# Design review: a minibinder for an ArsR family transcriptional regulator

The target was an ArsR family transcriptional regulator.

Target sequence: MKNGSAEFNDLDKIDRKILRVLQQDGRIANLKLAEAVHLSPTAVLERVKRLTREGYILGYEARLNPQKLSASMMVFVEVVLDRTTPDVMNAFKAAVQSRPEILECHLVAGGFDYLIKTRVADMQAYRELIGSVIWSLPGVRETHTYAVMEEVKNTNLLPI

Starting binder: DAERRERLLDIATEAVALTVEIYRHAQRTGEFRRIDVPRTISPDADPDEERARLEAAIREFRR

The predicted pose of the binder on its target:
Amino acid sequence: MKNGSAEFNDLDKIDRKILRVLQQDGRIANLKLAEAVHLSPTAVLERVKRLTREGYILGYEARLNPQKLSASMMVFVEVVLDRTTPDVMNAFKAAVQSRPEILECHLVAGGFDYLIKTRVADMQAYRELIGSVIWSLPGVRETHTYAVMEEVKNTNLLPI
Amino acid sequence: DAERRERLLDIATEAVALTVEIYRHAQRTGEFRRIDVPRTISPDADPDEERARLEAAIREFRR
């Protein structure tokens, strides 16, 4: 029995297959998607609209190749703040949101406060990033940098 | 303070570069060495102290 607040967890098998296909090829034609899941094109279109409306599909975007776009050097930065009070943390988060150079920023449970992911072209670009972006974020007491030597696996595909 | 910050940026960048060099050396040679590179840097740190720590790591790598 479902209640209204929990119903988003109840995908049927066809919904799951639609999501699996779409995350591999978000540009798939509706007719081909319908063939893949053995439904009419109208039925598939309705399901995709519902999955989008209900928040299972957040959007579509091109997957860019950072090696060809001067972004080949992936860097993680651990950040420790001076204080972990709401005013400092809110200022830090707002500053992070305004910086497109920061690809990810996560509050973590551990020996530091935030984990930042970024990409730069080379070591000189890293120097500029740490100095003008990271160290300029409000409240930063220390940073610890990890240059990624190999991206062994980097995927956003969910195992559904 | 601007000069101190520029010195710290140089040190931070050189430290990251050293970690890359150590890894590449290990891949070429099969020789894996644990070298303590000063990668935790405060923007307010003493550059002379941080430079000394980095130079010690460089000397150990080249030993």
């Amino acid at each position: 029995m479902k209640n209204g607040s929990a119903e988003f967890n109840d995908l049927d098998k066809i919904d799951r297959k639609i999501l699996r296909v779409l995350q591999q090829d978000g540009r798939i034609a509706n007719l081909k998607l319908a063939e893949a899941v053995h439904l009419s094109p109208t039925a598939v279109l309705e399901r995709v609209k519902r999955l989008t409306r209900e928040g299972y599909i957040l959007g579509y975007e091109a997957r860019l190749n950072p090696q060809k776009l001067s972004a080949s050097m992936m860097v993680f930065v651990e950040v420790v703040l001076d204080r972990t009070t709401p005013d400092v943390m809110n200022a830090f988060k707002a500053a992070v949101q305004s910086r497109p150079e920061i690809l990810e920023c996560h509050l973590v449970a551990g020996g530091f406060d935030y984990l930042i992911k970024t990409r730069v072209a080379d070591m000189q670009a890293y120097r500029e990033l740490i100095g003008s972006v990271i160290w300029s974020l409000p409240g930063v007491r220390e940073t610890h940098t990890y240059a990624v030597m190999e991206e062994v696996k980097n995927t956003n595909l969910l195992p559904i | 303070d601007a000069e101190r910050r520029e010195r710290l940026l140089d040190i931070a960048t050189e430290a990251v570069a050293l970690t890359v060099e150590i890894y590449r050396h290990a891949q070429r040679t099969g020789e894996f060495r644990r070298i303590d590179v000063p990668r935790t840097i405060s923007p307010d740190a003493d550059p002379d102290e941080e430079r000394a720590r980095l130079e010690a790591a460089i000397r150990e790598f080249r030993r």

Every structure and outcome below came from computational prediction, and none from measurement.

## The binder's first helix and strand

Round 1 made the changes R5T/T13M/A17W/R39S in the starting binder, and predicted affinity fell. T5 kept the arginine's contact with target W135 but lost its hydrogen bond to the target's G131 backbone. M13 added target Y126 to its contacts, W17 only grazed target M123, and S39 gained a hydrogen bond to target H144. Meanwhile binder L9, A12 and V16 lost contact with target I130, W135 and Y126, respectively. The bulkier residues may have unsettled the helix, and the starting design remained the current lead.

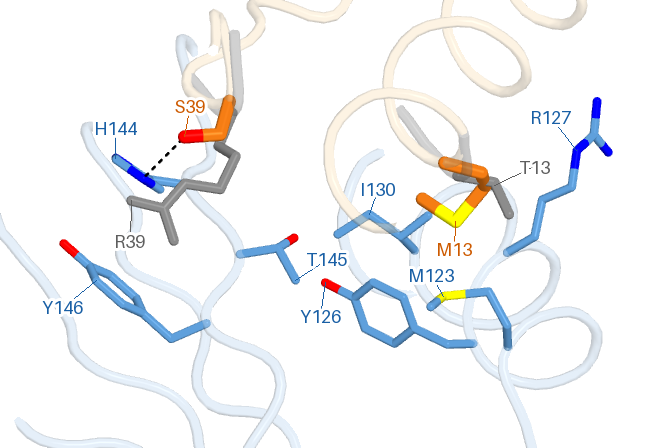
T13M and R39S near target M123, Y126, R127 and H144, with old side chains in gray, new ones in orange and target residues in blue. Throughout, dashed lines are the polar contacts of just the one model drawn; some don't hold up in repeat predictions, and the text doesn't count them.

In round 2, T40S left predicted affinity about the same and was not kept. On the binder's strand, threonine had rested against target E142 and hydrogen-bonded to target H144. Serine kept the E142 contact and moved its hydrogen bond there too, apparently an even trade between two small hydroxyl side chains.

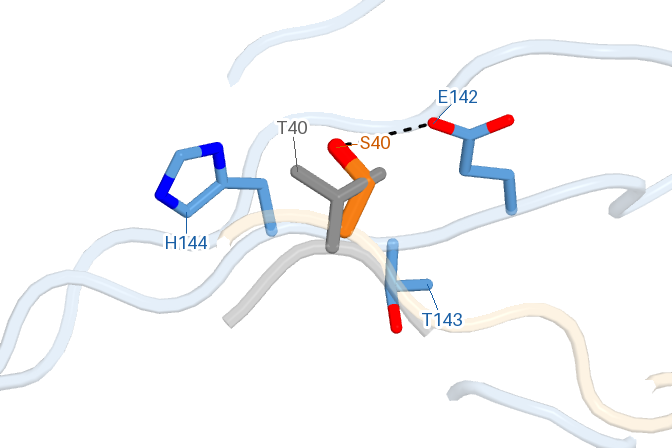
T40S beside target E142, T143 and H144.

The round 3 variant, L9V/D10K/Y23F/I41L, was predicted to bind more weakly. K10 put a positive charge where aspartate had formed a salt bridge with target R127, and the shorter V9 no longer reached target I130. L41 held its backbone hydrogen bond to target T143 but lost contact with target W135, while F23 still met target M149. Any of these losses could have contributed.

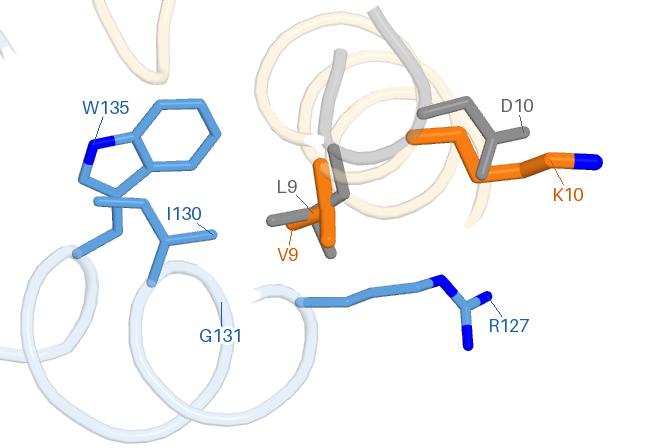
L9V and D10K with target R127, I130, G131 and W135.

## The start of the helix, facing target R127 and W135

With R5T/E6H/L8E/D10Q in round 4, predicted affinity fell sharply. The variant could not be placed reliably on the target, so its contacts were unknown. The changes removed both acids that had paired with target R127 and put a charge where binder L8 had lain against target W135. Disturbing charge pairing and nonpolar contact together was a plausible cause.

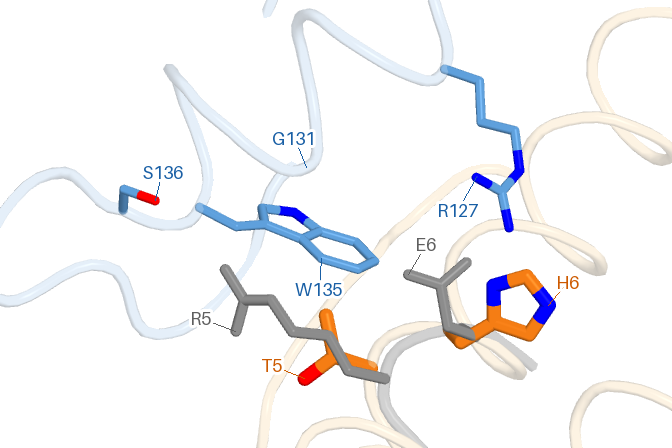
R5T and E6H laid onto the earlier design's pose, near target R127, G131 and W135.

Round 5 tried R5K/L8I/D10E/R24I, which lowered predicted affinity. K5 lost the hydrogen bond to target G131, and E10, although still acidic, lost the salt bridge with target R127. I8 stayed against target W135, and position 24 remained at the fringe of target M149. The lost bridge suggested that length mattered alongside charge at position 10, though that change was not tested alone.

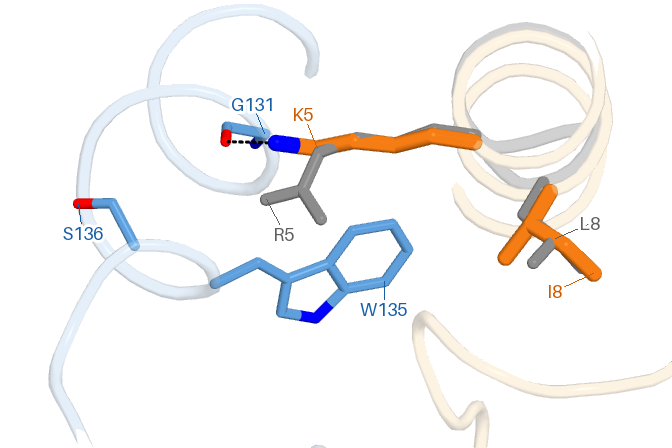
R5K and L8I next to target G131, W135 and S136.

R5T by itself, in round 6, made no appreciable difference to predicted affinity, and the current lead stood. Threonine gave up both the hydrogen bond to target G131 and the contact with target W135, while binder R39 gained a hydrogen bond to target H144. R5 therefore appeared dispensable, and its loss alone was unlikely to explain rounds 1 and 4.

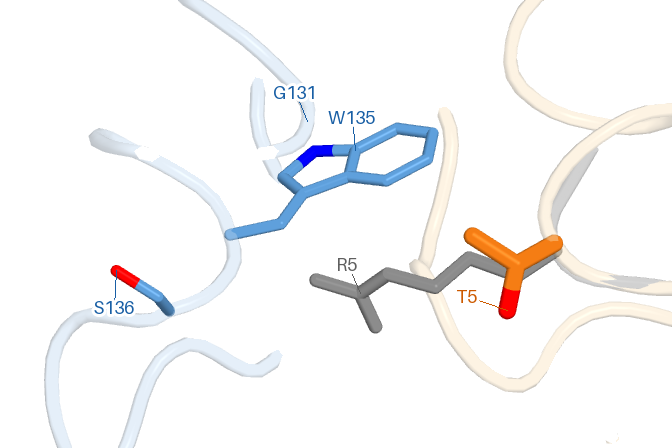
R5T with target G131, W135 and S136.

## The middle of the helix, facing target M123, Y126 and T145

Predicted affinity fell with V16I in round 7. Isoleucine touched the same target residues as valine, M123, Y126 and T145, but binder A12 lost its contact with target W135. One reading was that the site had little room for an extra methyl group, which nudged the helix.

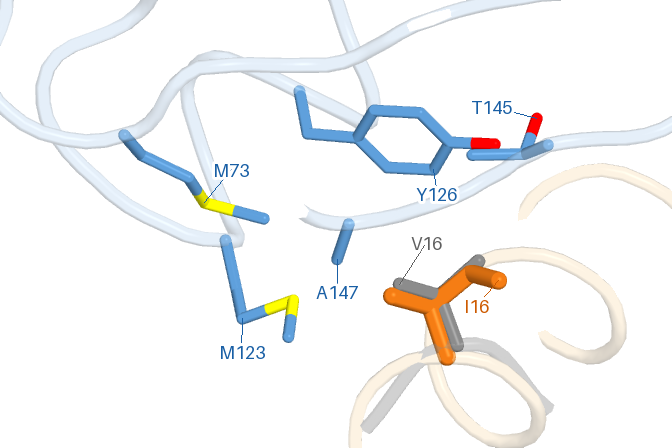
V16I among target M73, M123, Y126, T145 and A147.

Round 8 shortened the same side chain with V16A, and the design was predicted to bind far more weakly. No dependable bound arrangement emerged. Alanine was probably too small to fill the space among target M123, Y126 and T145. Together with round 7, this pointed to a site closely matched to valine, which stayed in the current lead.

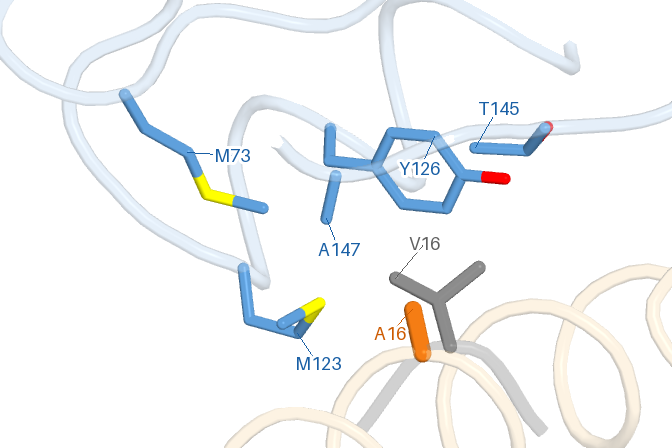
V16A with target M123, Y126 and T145.

## The strand and its flanking loops

In round 9, predicted affinity held steady with R39W, and the change was not adopted. Tryptophan lay against target H144 just as arginine had from the loop before the strand. Neither a positive charge nor a large aromatic ring seemed to offer a particular advantage there.

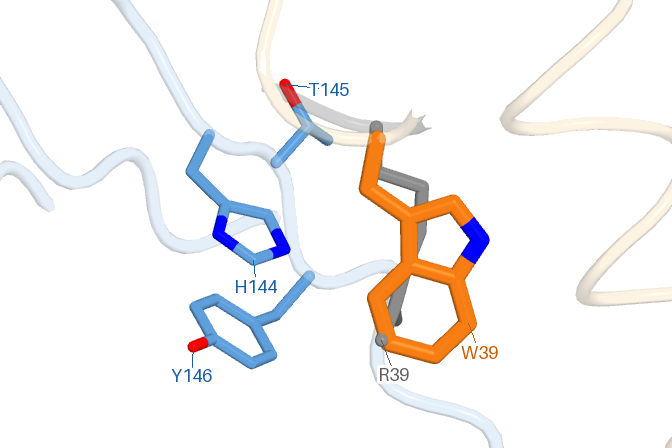
R39W alongside target H144, T145 and Y146.

Round 10 introduced P43L in the loop after the strand, and predicted affinity rose. Proline had touched only target W135. Leucine also reached target V140 and R141 and formed a backbone-to-backbone hydrogen bond with R141. Unlike proline, leucine has a backbone NH to donate, so the gain plausibly combined better strand pairing with broader nonpolar contact. Some contacts went, including binder S42's hydrogen bond to the target's R141 backbone, but this variant became the current lead.

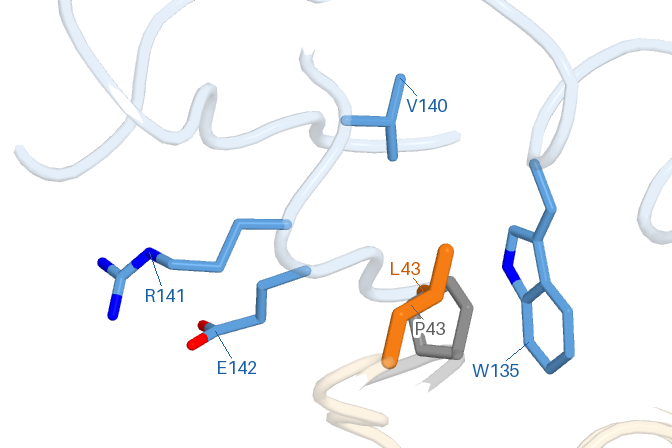
P43L with target W135, V140, R141 and E142.

I41V, in round 11, left predicted affinity essentially level with the new lead and was not retained. The smaller valine preserved both the contact with target W135 and the backbone hydrogen bond to target T143, so isoleucine's extra carbon appeared to contribute little.

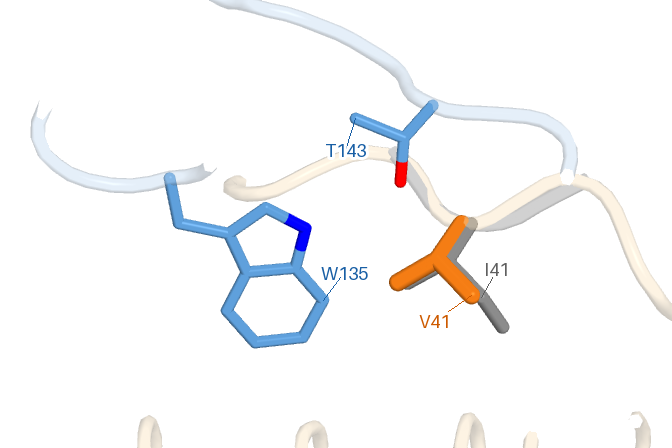
I41V near target W135 and T143.

Round 12 combined V16T/R39L/I41Y/L43Y, and predicted binding weakened. T16 brought a hydroxyl into a nonpolar position and lost contact with target T145. Y43 kept its backbone bond to target R141 but no longer touched target W135 or V140. Y41 preserved the old contacts, and L39 added a backbone bond to target T145. The losses at positions 16 and 43 were likely contributors, although their effects could not be separated.

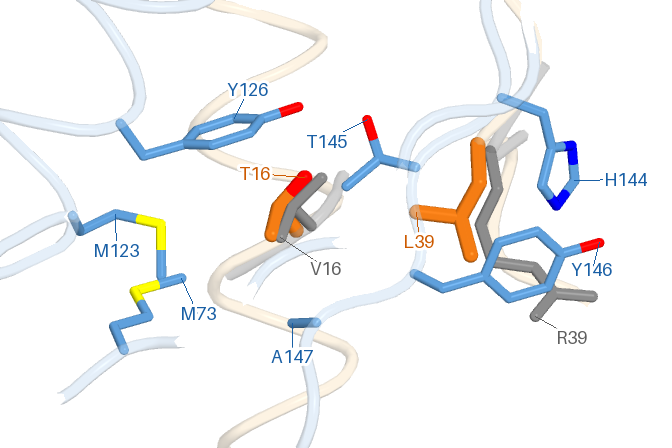
V16T and R39L with target M123, Y126, H144 and T145.

## Helix and loop contacts around target W135

The changes in round 13, R5Y/D10R/R39V/L43N, brought a large fall in predicted affinity. R10 replaced the salt bridge to target R127 with a nearby like charge. The polar N43 kept the backbone bond to target R141 but exchanged nonpolar contact with target V140 for a hydrogen bond to its backbone. Y5 lost arginine's hydrogen bonds, V39 still met target H144, and binder L8 and A12 came away from target W135. Repulsion and poorer cover of that tryptophan may both have counted.

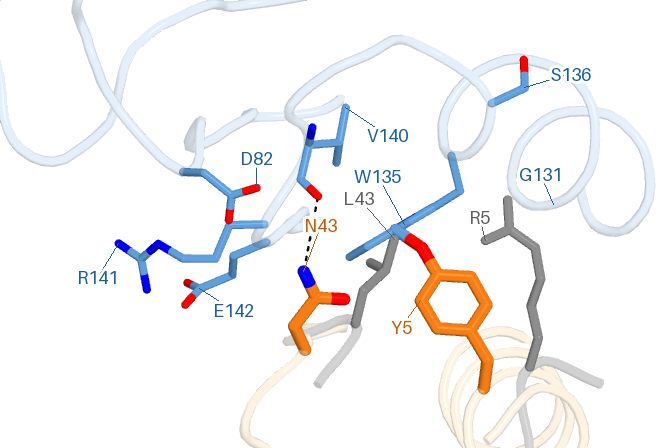
L43N and R5Y around target G131, W135, V140 and R141.

Round 14 tested E6H/L9F/R39P/S42F, giving much weaker predicted binding. H6 made a hydrogen bond to target R127 in place of a salt bridge. F9 reached target I130, P39 gained a backbone bond with target T145, and F42 settled against target E142. However, binder L8 and A12 again lost target W135, and binder R5 lost its bond to target G131. The added contacts apparently did not compensate for the disturbance along the helix.

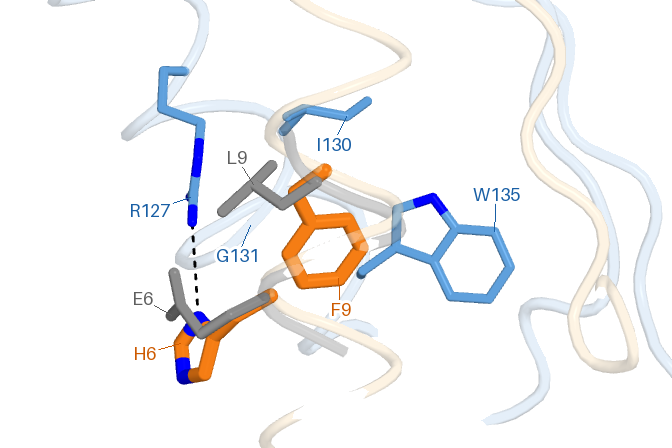
L9F and E6H facing target R127, I130, G131 and W135.

After R5F in round 15, predicted affinity was about unchanged, so the current lead stayed. Phenylalanine rested on target G131 and W135 without arginine's hydrogen bonds. Binder L8, L9 and A12 lost contact with W135, while binder L9 reached target I130, binder R39 gained a backbone bond with target T145, and binder D44 formed a salt bridge with target R141. Losing helix contacts with W135 was thus not always costly, and probably did not explain rounds 13 and 14 by itself.

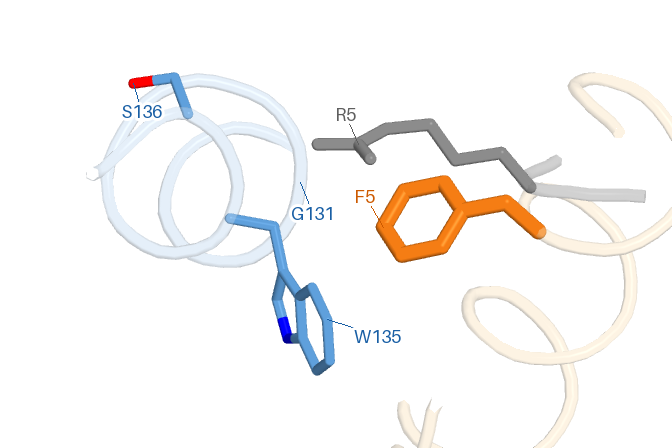
R5F beside target G131, W135 and S136.

## The patch at target A147 and M149, and the strand

Round 16 applied V20I/F32P/I41V/S42R, and the result was predicted to bind more tightly. On the helix, I20 kept valine's contact with target M149 and extended to target A147. R42 lay against target E142, though close to the like charge of target R141. V41 preserved its contacts, and loop position 32 had no stable target contact before or after. Fuller nonpolar contact at position 20 was a reasonable explanation, but only I41V had been tested alone, with little effect. All four changes entered the current lead.

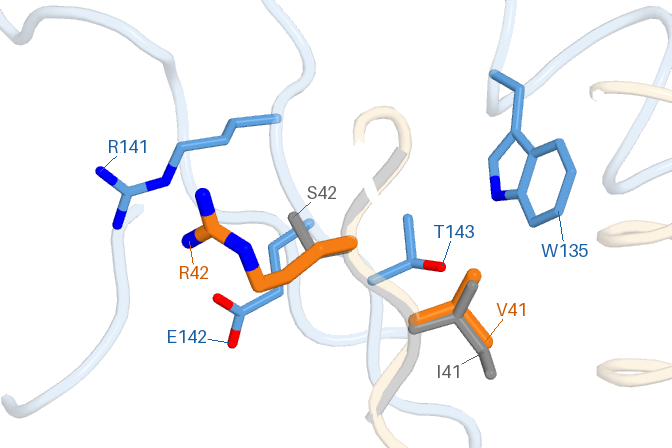
I41V and S42R with target W135, R141, E142 and T143.

In round 17, I20F/R39V/V41I/R42A reduced predicted affinity. F20 added target M73 and M123 to its contacts, whereas A42 only brushed target R141 and E142. V39 still engaged target H144 and T145, and I41 matched valine's contacts. The ring may have been too bulky, or R42's contact with E142 may have been missed, but the contacts did not settle the cause.

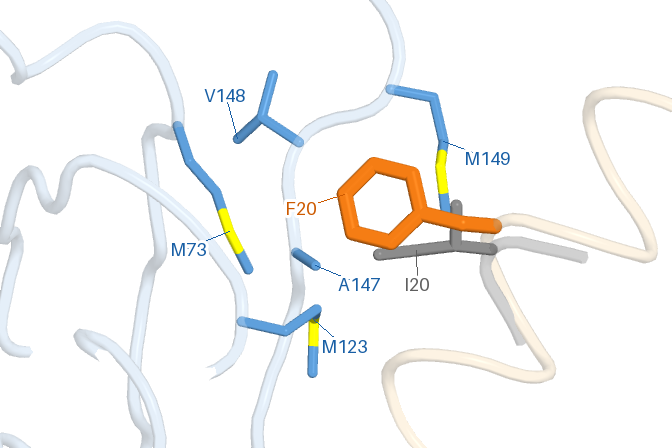
I20F among target M73, M123, A147 and M149.

## The whole interface

The best design came from round 16. It carried V20I/F32P/I41V/S42R/P43L and was predicted to bind far more tightly than the starting binder, with a confidently modelled interface.

Final binder: DAERRERLLDIATEAVALTIEIYRHAQRTGEPRRIDVPRTVRLDADPDEERARLEAAIREFRR

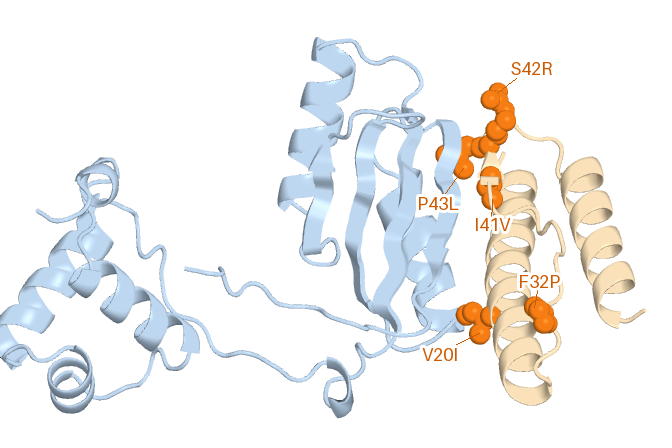
The final complex, with the target in pale blue, the binder in pale orange and side chains that differ from the start as orange spheres.

Along the binder's helix, the predictions favored valine at position 16, against target M123, Y126 and T145. This was the clearest size preference, since isoleucine lowered predicted affinity and alanine lowered it greatly. The best design also paired binder E6 and D10 with target R127, set nonpolar L8, L9 and A12 against target W135, and placed I20 and Y23 on target M149. Those preferences were less certain, resting on modelled contacts and combined changes.

Along the strand and the loop after it, the predictions favored backbone pairing from binder positions 41 and 43 to target T143 and R141. Valine or isoleucine suited position 41, and leucine at 43, reaching target W135 and V140, gave the only gain traced to a single change. Binder positions 5, 39 and 40 tolerated the substitutions tried alone.

The predictions argued against resizing V16 and, more tentatively, against removing the acids facing target R127, placing a positive charge at position 10, making positions 8, 16 or 43 polar, or putting large aromatic rings at 9, 17 or 20. Side chains that fitted their sites were favored over those that simply touched more of the target.